# Designing a minibinder against ScpB

How can a small protein grip a surface that mixes flexible, positively charged arginines with exposed hydrophobic side chains? Charges need partners or water, while greasy groups favor burial. This is the problem posed by our site on the SMC-Scp complex subunit ScpB from Atribacterota.

Target sequence: MLQNLLEGLLFSSPHPVSLGEMERVTGRNEEEILHALQELKQSYEAREGALAIRRVGKKWQMIVRPQYGALLRERLRRSFSRTLSRSALETLAIVSLYQPVTKVDIDLRRGVDSTQALRTLLRTGLVTVCGRSSAPGRPFLYRVTEKFFQTFGLEGEEELEKLKRLLGEKGYGTAQQIPGPGRSGLAEKM

The starting binder, with three helices and 65 residues: MKEKDLTPEEKEILKEFRKNEKEYDKTAKKVLSPEDYKEFYKEWFGPKQNELKLLEVRTYDRLRQ

Here is the predicted structure of the unmutated complex.
């Protein structure tokens, strides 16, 4: 009875739930609630399903178990990554790895003009401007956004490695390619 | 191409692009001086860029199938 009320409360709540809230909802004291929560947590562990009960500080939460959460985020991320061109993905990898970075730097590393790729990344919200370089011409500096990390669901370094592997045939991993002198900003207009 | 020529699916993508444009516009205003922002705006928000945006919407839709 108490376990079922707590289970329903944790399932229905979009946020971790405090013991005080559980006391108000159930009318039971803290000791009874903690005992029921431990039993509920154990029953979910024994079930070995997709869900678990977790304590977060002084609050409690029902979550998707980490192994299944990672898989679901990966499946959803693959759907999103299919909507970017190879050029946009290459540019995104360079920005995430070398930010704050100029378009000139991106172009040098890619060996081609990245204007369209950068525009796409701005329009999809994955990249934004973060200032100007002190280099001659004062080109704009770019960085990845919070949306980039939310979309790929991982630490920036892990996402960079995944993007590099997706585009590995281009050699963007550890290689820094600096095109010849004719690719400076001398005659270029972006 | 005109906005009216877009399919309903393409119009939903355009709405998302416009939402993201507002966010990077807000960021640019915050991090750039007024003079630098004027240059950024001309580069990324002119009338030519609006036409290119519609083509990009169509391309984006085709990539996600």
């Amino acid at each position: 009875m108490l376990q079922n009320l707590l289970e329903g409360l944790l399932f229905s709540s979009p946020h971790p739930v405090s013991l005080g809230e559980m006391e108000r909802v159930t009318g039971r004291n803290e000791e009874e609630i903690l005992h029921a929560l431990q039993e509920l947590k154990q029953s979910y562990e024994a079930r070995e399903g997709a869900l678990a009960i977790r304590r977060v500080g002084k609050k409690w939460q029902m979550i998707v178990r980490p192994q299944y959460g990672a898989l679901l985020r990966e499946r959803l991320r693959r759907s999103f990554s299919r909507t970017l061109s190879r050029s946009a993905l290459e540019t995104l990898a360079i920005v995430s790895l070398y930010q704050p970075v100029t378009k000139v730097d991106i172009d040098l590393r890619r060996g081609v003009d990245s204007t369209q790729a950068l525009r796409t990344l701005l329009r999809t919200g994955l990249v934004t401007v973060c200032g100007r370089s002190s280099a001659p011409g004062r080109p704009f500096l770019y960085r990845v956004t919070e949306k980039f990390f939310q979309t790929f669901g991982l630490e920036g370094e892990e996402e960079l490695e995944k993007l590099k592997r997706l585009l590995g045939e281009k050699g963007y991993g550890t290689a820094q390619q600096i095109p010849g002198p004719g690719r400076s900003g001398l005659a270029e207009k972006m | 191409m005109k906005e009216k020529d877009l399919t309903p699916e393409e119009k939903e993508i355009l709405k998302e692009f416009r939402k993201n444009e507002k966010e990077y516009d807000k960021t640019a205003k915050k991090v750039l001086s007024p003079e630098d922002y004027k240059e950024f705006y001309k580069e990324w928000f002119g009338p030519k860029q609006n036409e290119l945006k519609l083509l990009e919407v169509r391309t984006y839709d085709r990539l996600r199938q």

All structures and binding effects described here are computed predictions rather than measurements. Each step mutates the incumbent, the best design so far.

## Step 1: K53D

Binder Lys53, in helix 3, rests against target Arg123. We need a binder at least as good as the incumbent. Does K53D clear that bar?

Prediction: No, it falls short. No reliable pose emerges, so an acid near an arginine is apparently not enough.

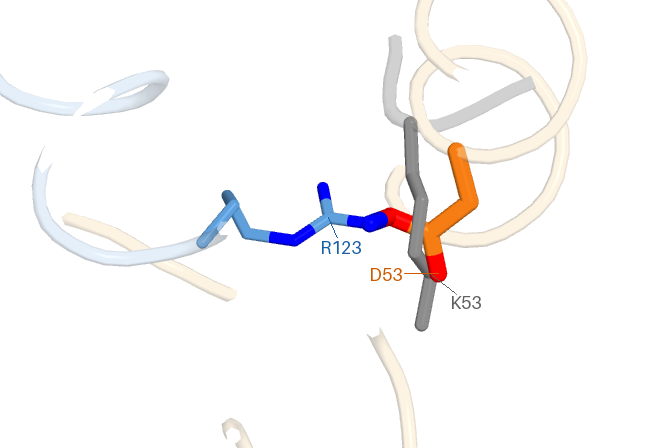
K53D beside target Arg123, with the old side chain gray, the new one orange and the target blue. The close-ups each come from a single predicted structure, whose polar contacts are dashed; a bond that most other predictions lack is treated as absent in the text.

## Step 2: E16I

Binder Glu16, in helix 1, forms a salt bridge with target Lys147. Would switching to E16I improve our design?

Prediction: No, a setback. The binder cannot be placed with confidence, plausibly because isoleucine has no charge to offer the lysine.

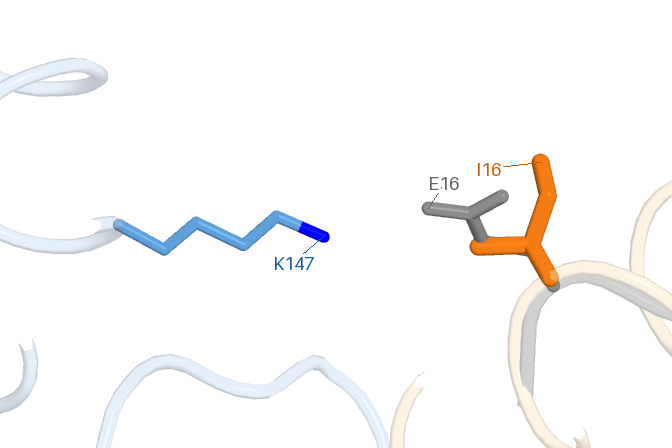
E16I beside target Lys147.

## Step 3: N20S/F40V/R64Y

Binder Asn20 hydrogen-bonds to the target backbone at Arg123 and Thr124. Binder Phe40 lies against target Val129 and Phe140, and binder Arg64 against target Thr83. True or false: N20S/F40V/R64Y is expected to bind less tightly than the incumbent.

Prediction: True. Its pose is uncertain. Serine and valine may be too short, but no mutation can be singled out.

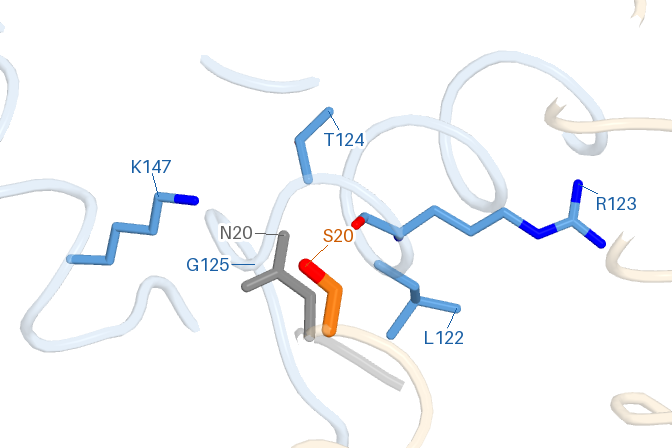
N20S, overlaid on the earlier pose, near target Arg123, Thr124 and Gly125.

## Step 4: E39Q/E56W

The binder's Glu39 (helix 2) and Glu56 (helix 3) pair with target Arg132 and Arg123, respectively. Does E39Q/E56W cost us any predicted binding?

Prediction: Yes, modelled binding weakens. No dependable pose remains, perhaps because both negative charges disappear.

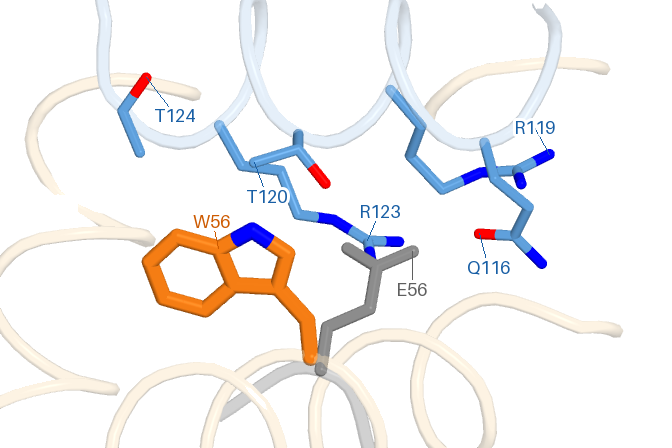
E56W, overlaid on the earlier pose, near target Arg119 and Arg123.

## Step 5: F17W/D36S/E56M

Binder Phe17 and Glu56 contact target Arg123, while binder Asp36 forms salt bridges with target Arg132 and Arg138. Is F17W/D36S/E56M at least as good as the incumbent?

Prediction: No, it falls short. Its placement is unresolved; the missing acids or the bulkier ring could be responsible.

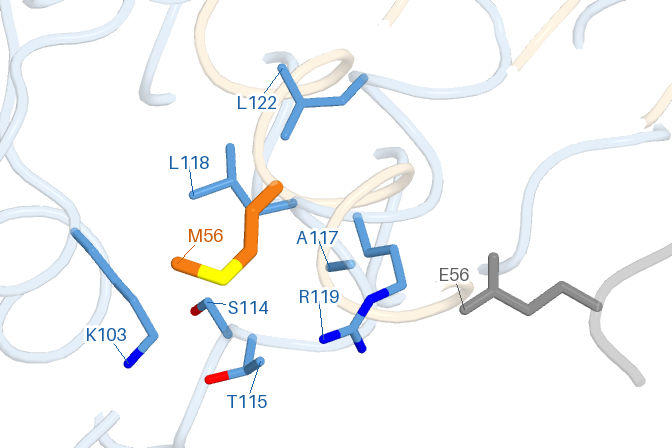
E56M, overlaid on the earlier pose, with target Leu118, Arg119 and Leu122.

## Step 6: N20L

Binder Asn20, in helix 1, nestles against target Arg123, Thr124 and Gly125, hydrogen-bonding to the backbone there. Would N20L improve on the incumbent?

Prediction: No, a setback. There is no convincing pose. Leucine is similar in size to asparagine, which suggests that the polar amide matters.

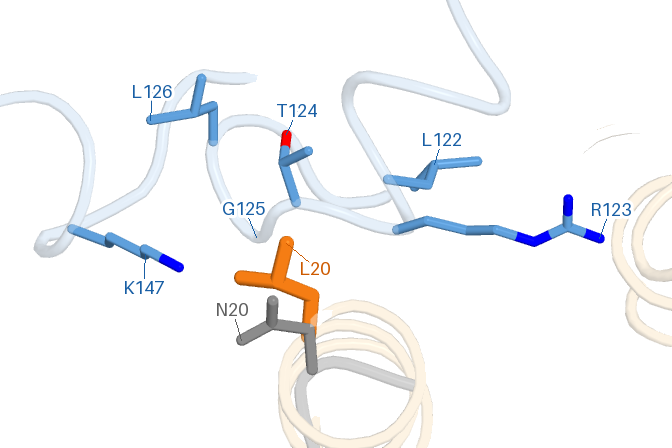
N20L, overlaid on the earlier pose, near target Arg123, Thr124 and Gly125.

## Step 7: E39A/F40I/Q49D

Binder Glu39 pairs with target Arg132, binder Phe40 covers target Val129 and Phe140, and binder Gln49 makes a backbone hydrogen bond to target Arg123. True or false: E39A/F40I/Q49D weakens predicted binding.

Prediction: True. The complex is poorly defined, possibly from losing a charge pair and an aromatic ring together.

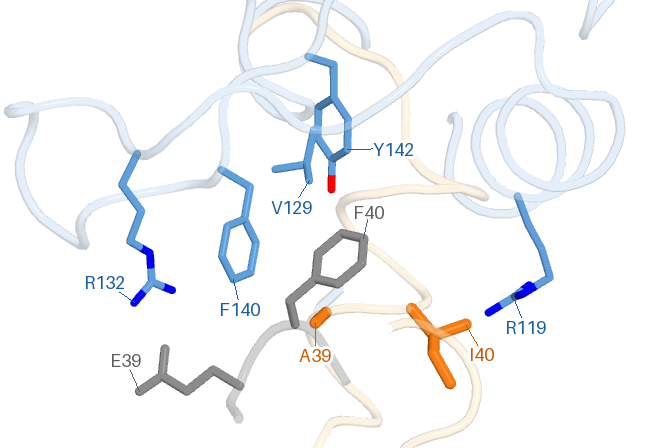
F40I and E39A, overlaid on the earlier pose, near target Val129, Arg132 and Phe140.

## Step 8: Y24W/L52E/E56L

Binder Tyr24 leans on target Leu122. Binder Leu52 only grazes target Gln116, Arg119 and Arg123, while binder Glu56 lies against both arginines. Does Y24W/L52E/E56L cost us anything?

Prediction: Yes, computed binding drops. No trustworthy pose appears, and the added acid evidently cannot offset the other changes.

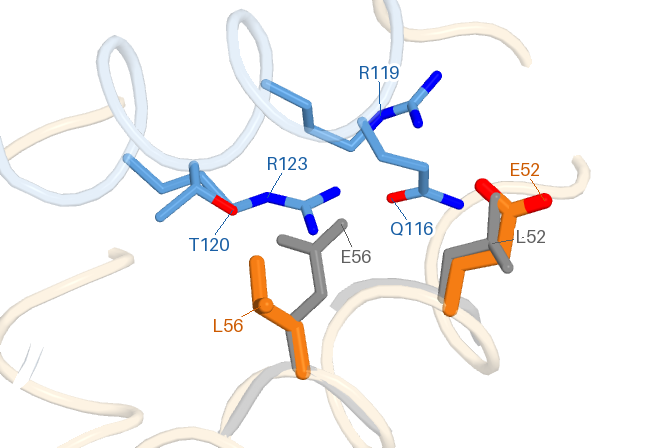
E56L and L52E, overlaid on the earlier pose, near target Gln116, Arg119 and Arg123.

## Step 9: W44V/E56T

Binder Trp44, in helix 2, touches target Leu118, Arg119 and Leu122 and hydrogen-bonds to Tyr142. Binder Glu56 pairs with target Arg123. Does W44V/E56T at least match the incumbent?

Prediction: No, it falls short, and the starting design stays. With the pose in doubt, either mutation could be to blame.

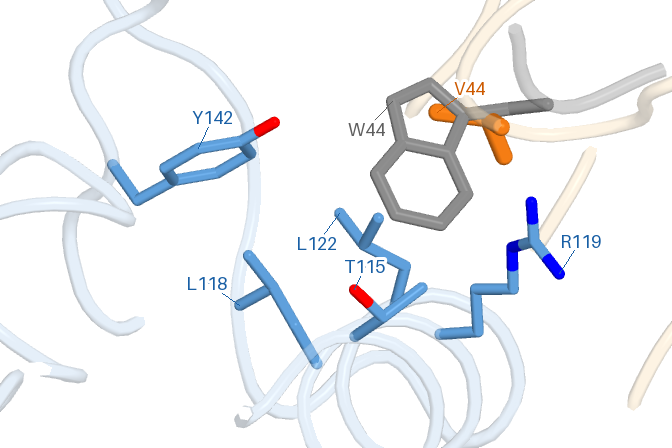
W44V near target Leu118, Arg119, Leu122 and Tyr142.

## Step 10: Q49W/K53M/E56D

The binder's Gln49, Lys53 and Glu56 line one face of helix 3, all contacting target Arg123. Would swapping to Q49W/K53M/E56D improve our design?

Prediction: Yes, an improvement, and it becomes the incumbent. Binder Trp49 keeps the backbone hydrogen bond and now lies against target Arg119 and Arg123. Binder Met53 still touches target Arg123, and binder Asp56 forms salt bridges with both arginines. Combining nonpolar cover with charge pairing probably suits these long side chains, although no mutation earns the credit alone.

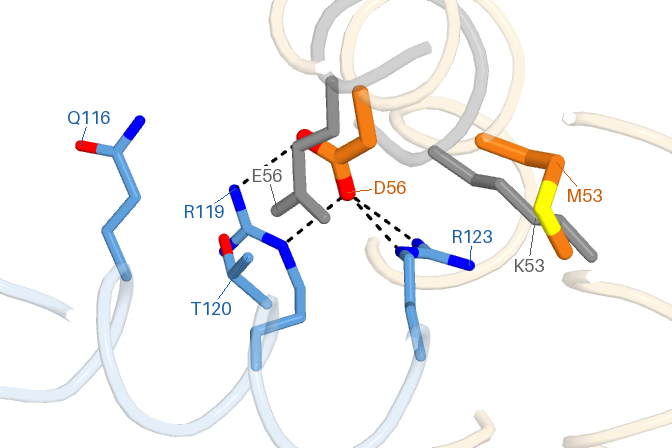
E56D and K53M near target Arg119 and Arg123.

## Step 11: F40K/L52M/Q65H

Binder Phe40, in helix 2, sits against target Val129, Phe140 and Tyr142. Binder Leu52 skims target Arg119 and Arg123, and the binder's terminal Gln65 makes no lasting contact. True or false: F40K/L52M/Q65H is expected to bind less tightly.

Prediction: True, by a wide margin. No reliable pose emerges. Putting lysine on a hydrophobic patch is the likeliest cause, though it is not tested alone.

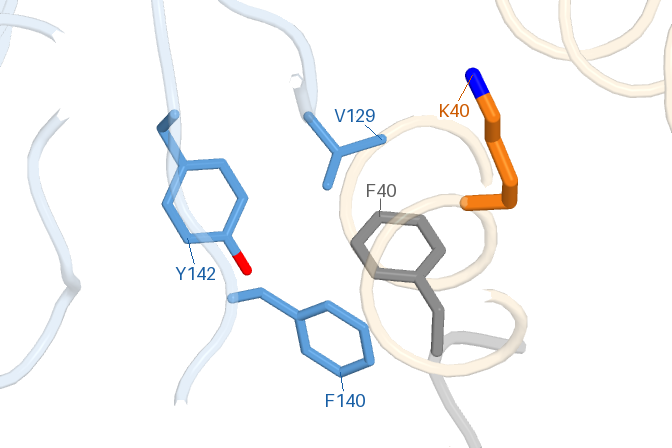
F40K, overlaid on the earlier pose, near target Val129, Phe140 and Tyr142.

## Step 12: N20L

In this incumbent, binder Asn20 still hydrogen-bonds to the backbone of target Arg123 and Thr124. Does N20L cost anything in this setting?

Prediction: Yes, modelled binding falls sharply. The pose is again uncertain, strengthening the inference that those hydrogen bonds anchor the binder.

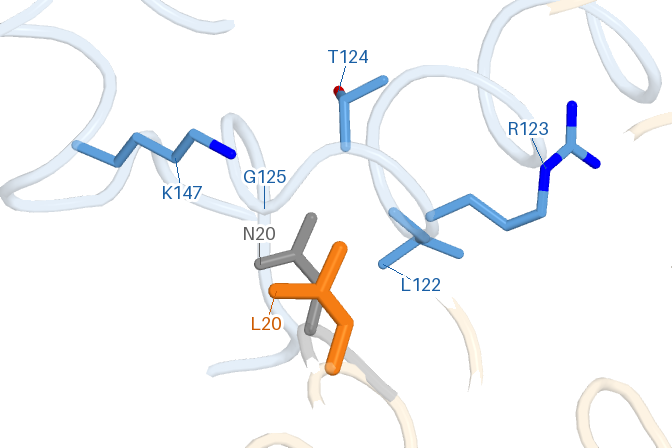
N20L near target Arg123, Thr124 and Gly125.

## Step 13: F17W/W49E/R64W

Binder Phe17 touches target Arg123 and Thr124, binder Trp49 covers target Arg119 and Arg123, and binder Arg64 hydrogen-bonds to target Arg82, backbone to backbone. Does F17W/W49E/R64W meet the incumbent's standard?

Prediction: No, it falls short. Its placement is unclear. Losing the ring at binder position 49 may hurt, as may the added bulk elsewhere.

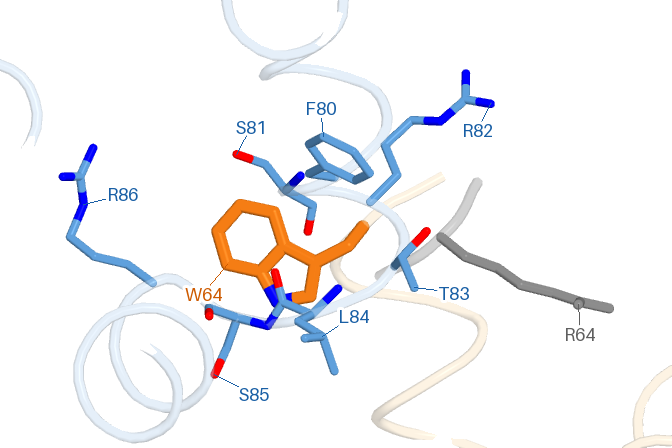
R64W, overlaid on the earlier pose, near target Arg82, Thr83 and Ser85.

## Step 14: L63Q

Binder Leu63, near the end of helix 3, rests on target Ser85. Would swapping to L63Q improve our design?

Prediction: Yes, a large improvement, and it is carried forward. Binder Gln63 only brushes target Arg82 and Ser85, so the contacts do not explain the gain. An amide may simply suit these polar surroundings better than leucine does.

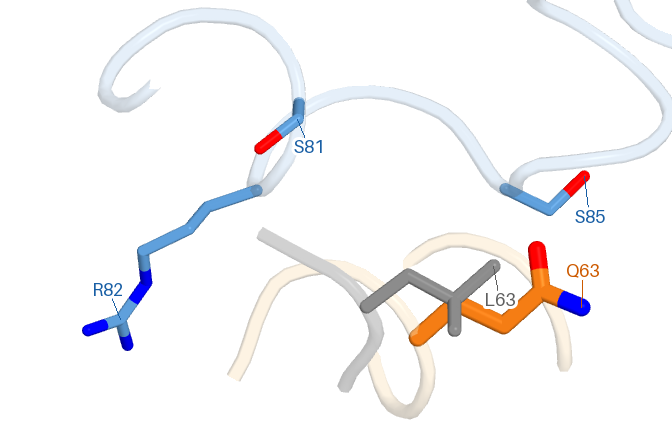
L63Q near target Ser81, Arg82 and Ser85.

## Step 15: T27H/D36E/W44Y

Binder Thr27 grazes target Thr128, Val129 and Arg143, and binder Asp36 pairs with target Arg132 and Arg138. Binder Trp44 contacts target Arg119, Leu122 and Tyr142. True or false: T27H/D36E/W44Y weakens predicted binding.

Prediction: True, and greatly. No convincing pose remains. Even conservative swaps can alter reach and fit, but the cause here is unresolved.

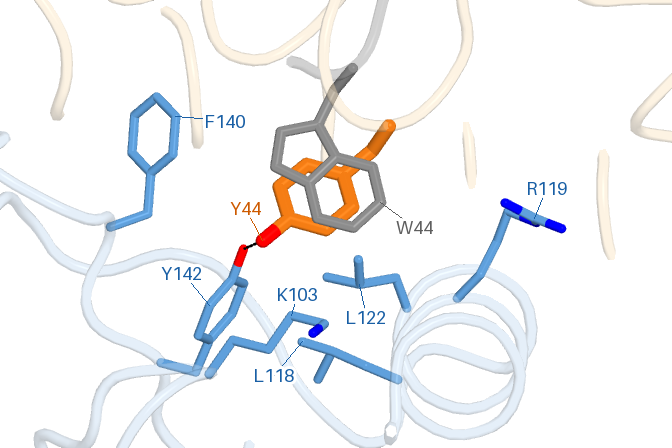
W44Y near target Arg119, Leu122 and Tyr142.

## Step 16: Y24L/W44T

Binder Tyr24, in helix 1, meets target Leu122 and Thr128. Binder Trp44 lies against target Arg119 and Leu122 and hydrogen-bonds to Tyr142. Does Y24L/W44T cost us anything?

Prediction: No, computed binding improves greatly, giving a new incumbent. Binder Leu24 keeps the tyrosine's partners, while binder Thr44 loses the hydrogen bond and scarcely reaches target Leu122. Elsewhere, binder Trp49 gains contact with target Leu122, and binder Gln63 settles against target Ser85. Trimming both rings may let the binder seat better, though their separate effects are unknown.

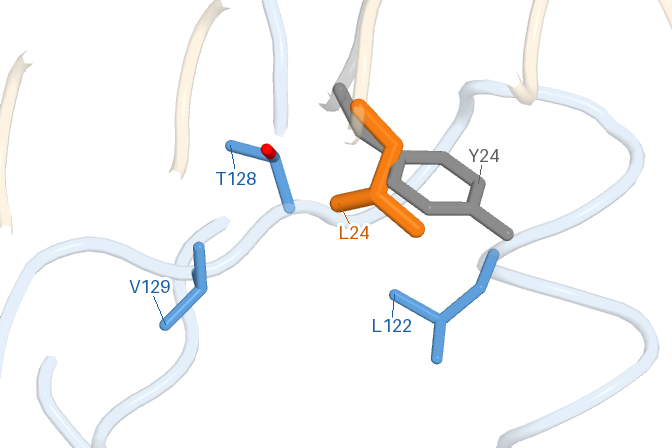
Y24L near target Leu122, Thr128 and Val129.

## Step 17: M53K/L55S

In binder helix 3, Met53 presses against target Arg123, while its neighbor Leu55 has no persistent target contact. Is M53K/L55S at least as good as the incumbent?

Prediction: No, it falls far short. Binder Lys53 hardly reaches target Arg123, although binder Glu39 gains contact with target Phe140. Lysine may repel the arginine, and serine may destabilize the helix.

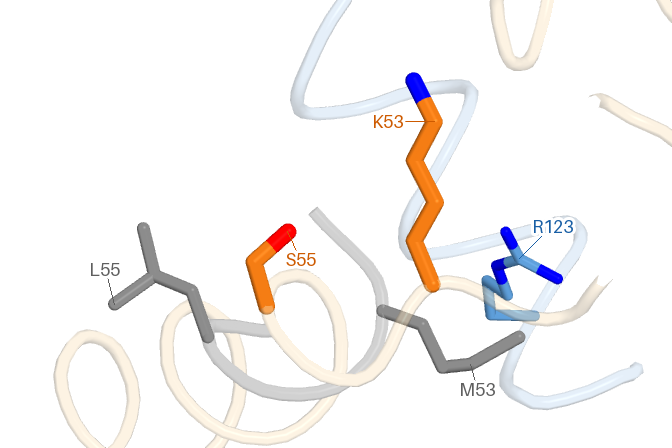
M53K and L55S with target Arg123.

## What this target wants

The best design comes from step 16. It carries Y24L/W44T/Q49W/K53M/E56D/L63Q and is predicted to be far better than the start, with a confidently modelled interface.

Final sequence: MKEKDLTPEEKEILKEFRKNEKELDKTAKKVLSPEDYKEFYKETFGPKWNELMLLDVRTYDRQRQ

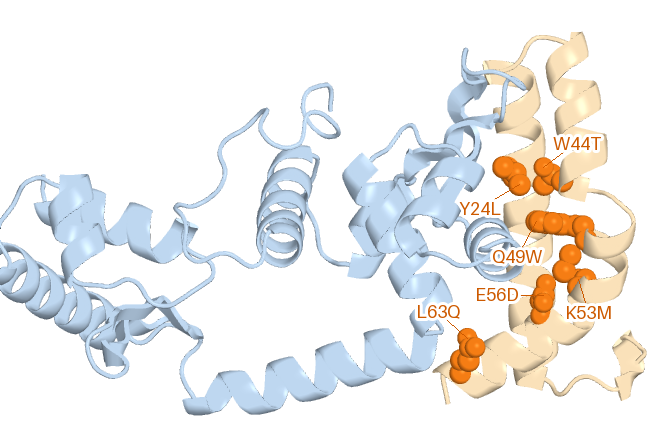
The final complex, with the target pale blue, the binder pale orange and side chains that differ from the start as orange spheres.

The predictions favor well-placed acids: binder Glu16 for target Lys147, binder Asp36 and Glu39 around target Arg132, and binder Asp56 for target Arg119 and Arg123. They also favor surrounding target Arg123 with the binder's nonpolar Phe17, Trp49 and Met53, and covering target Val129 and Phe140 with binder Phe40. Most of these preferences are inferred from combined mutations.

Single mutations support the binder's Glu16 and its amides Asn20 and Gln63. Both amides hydrogen-bond to the target backbone in the final model, Gln63 at target Ser85. Smaller side chains at binder positions 24 and 44 are favored together, with Trp49 present.

On the binder, the predictions argue against leucine at 20 or 63, a charge at 53, removing the acid at 16 or 56, and giving up the aromatic ring at 40.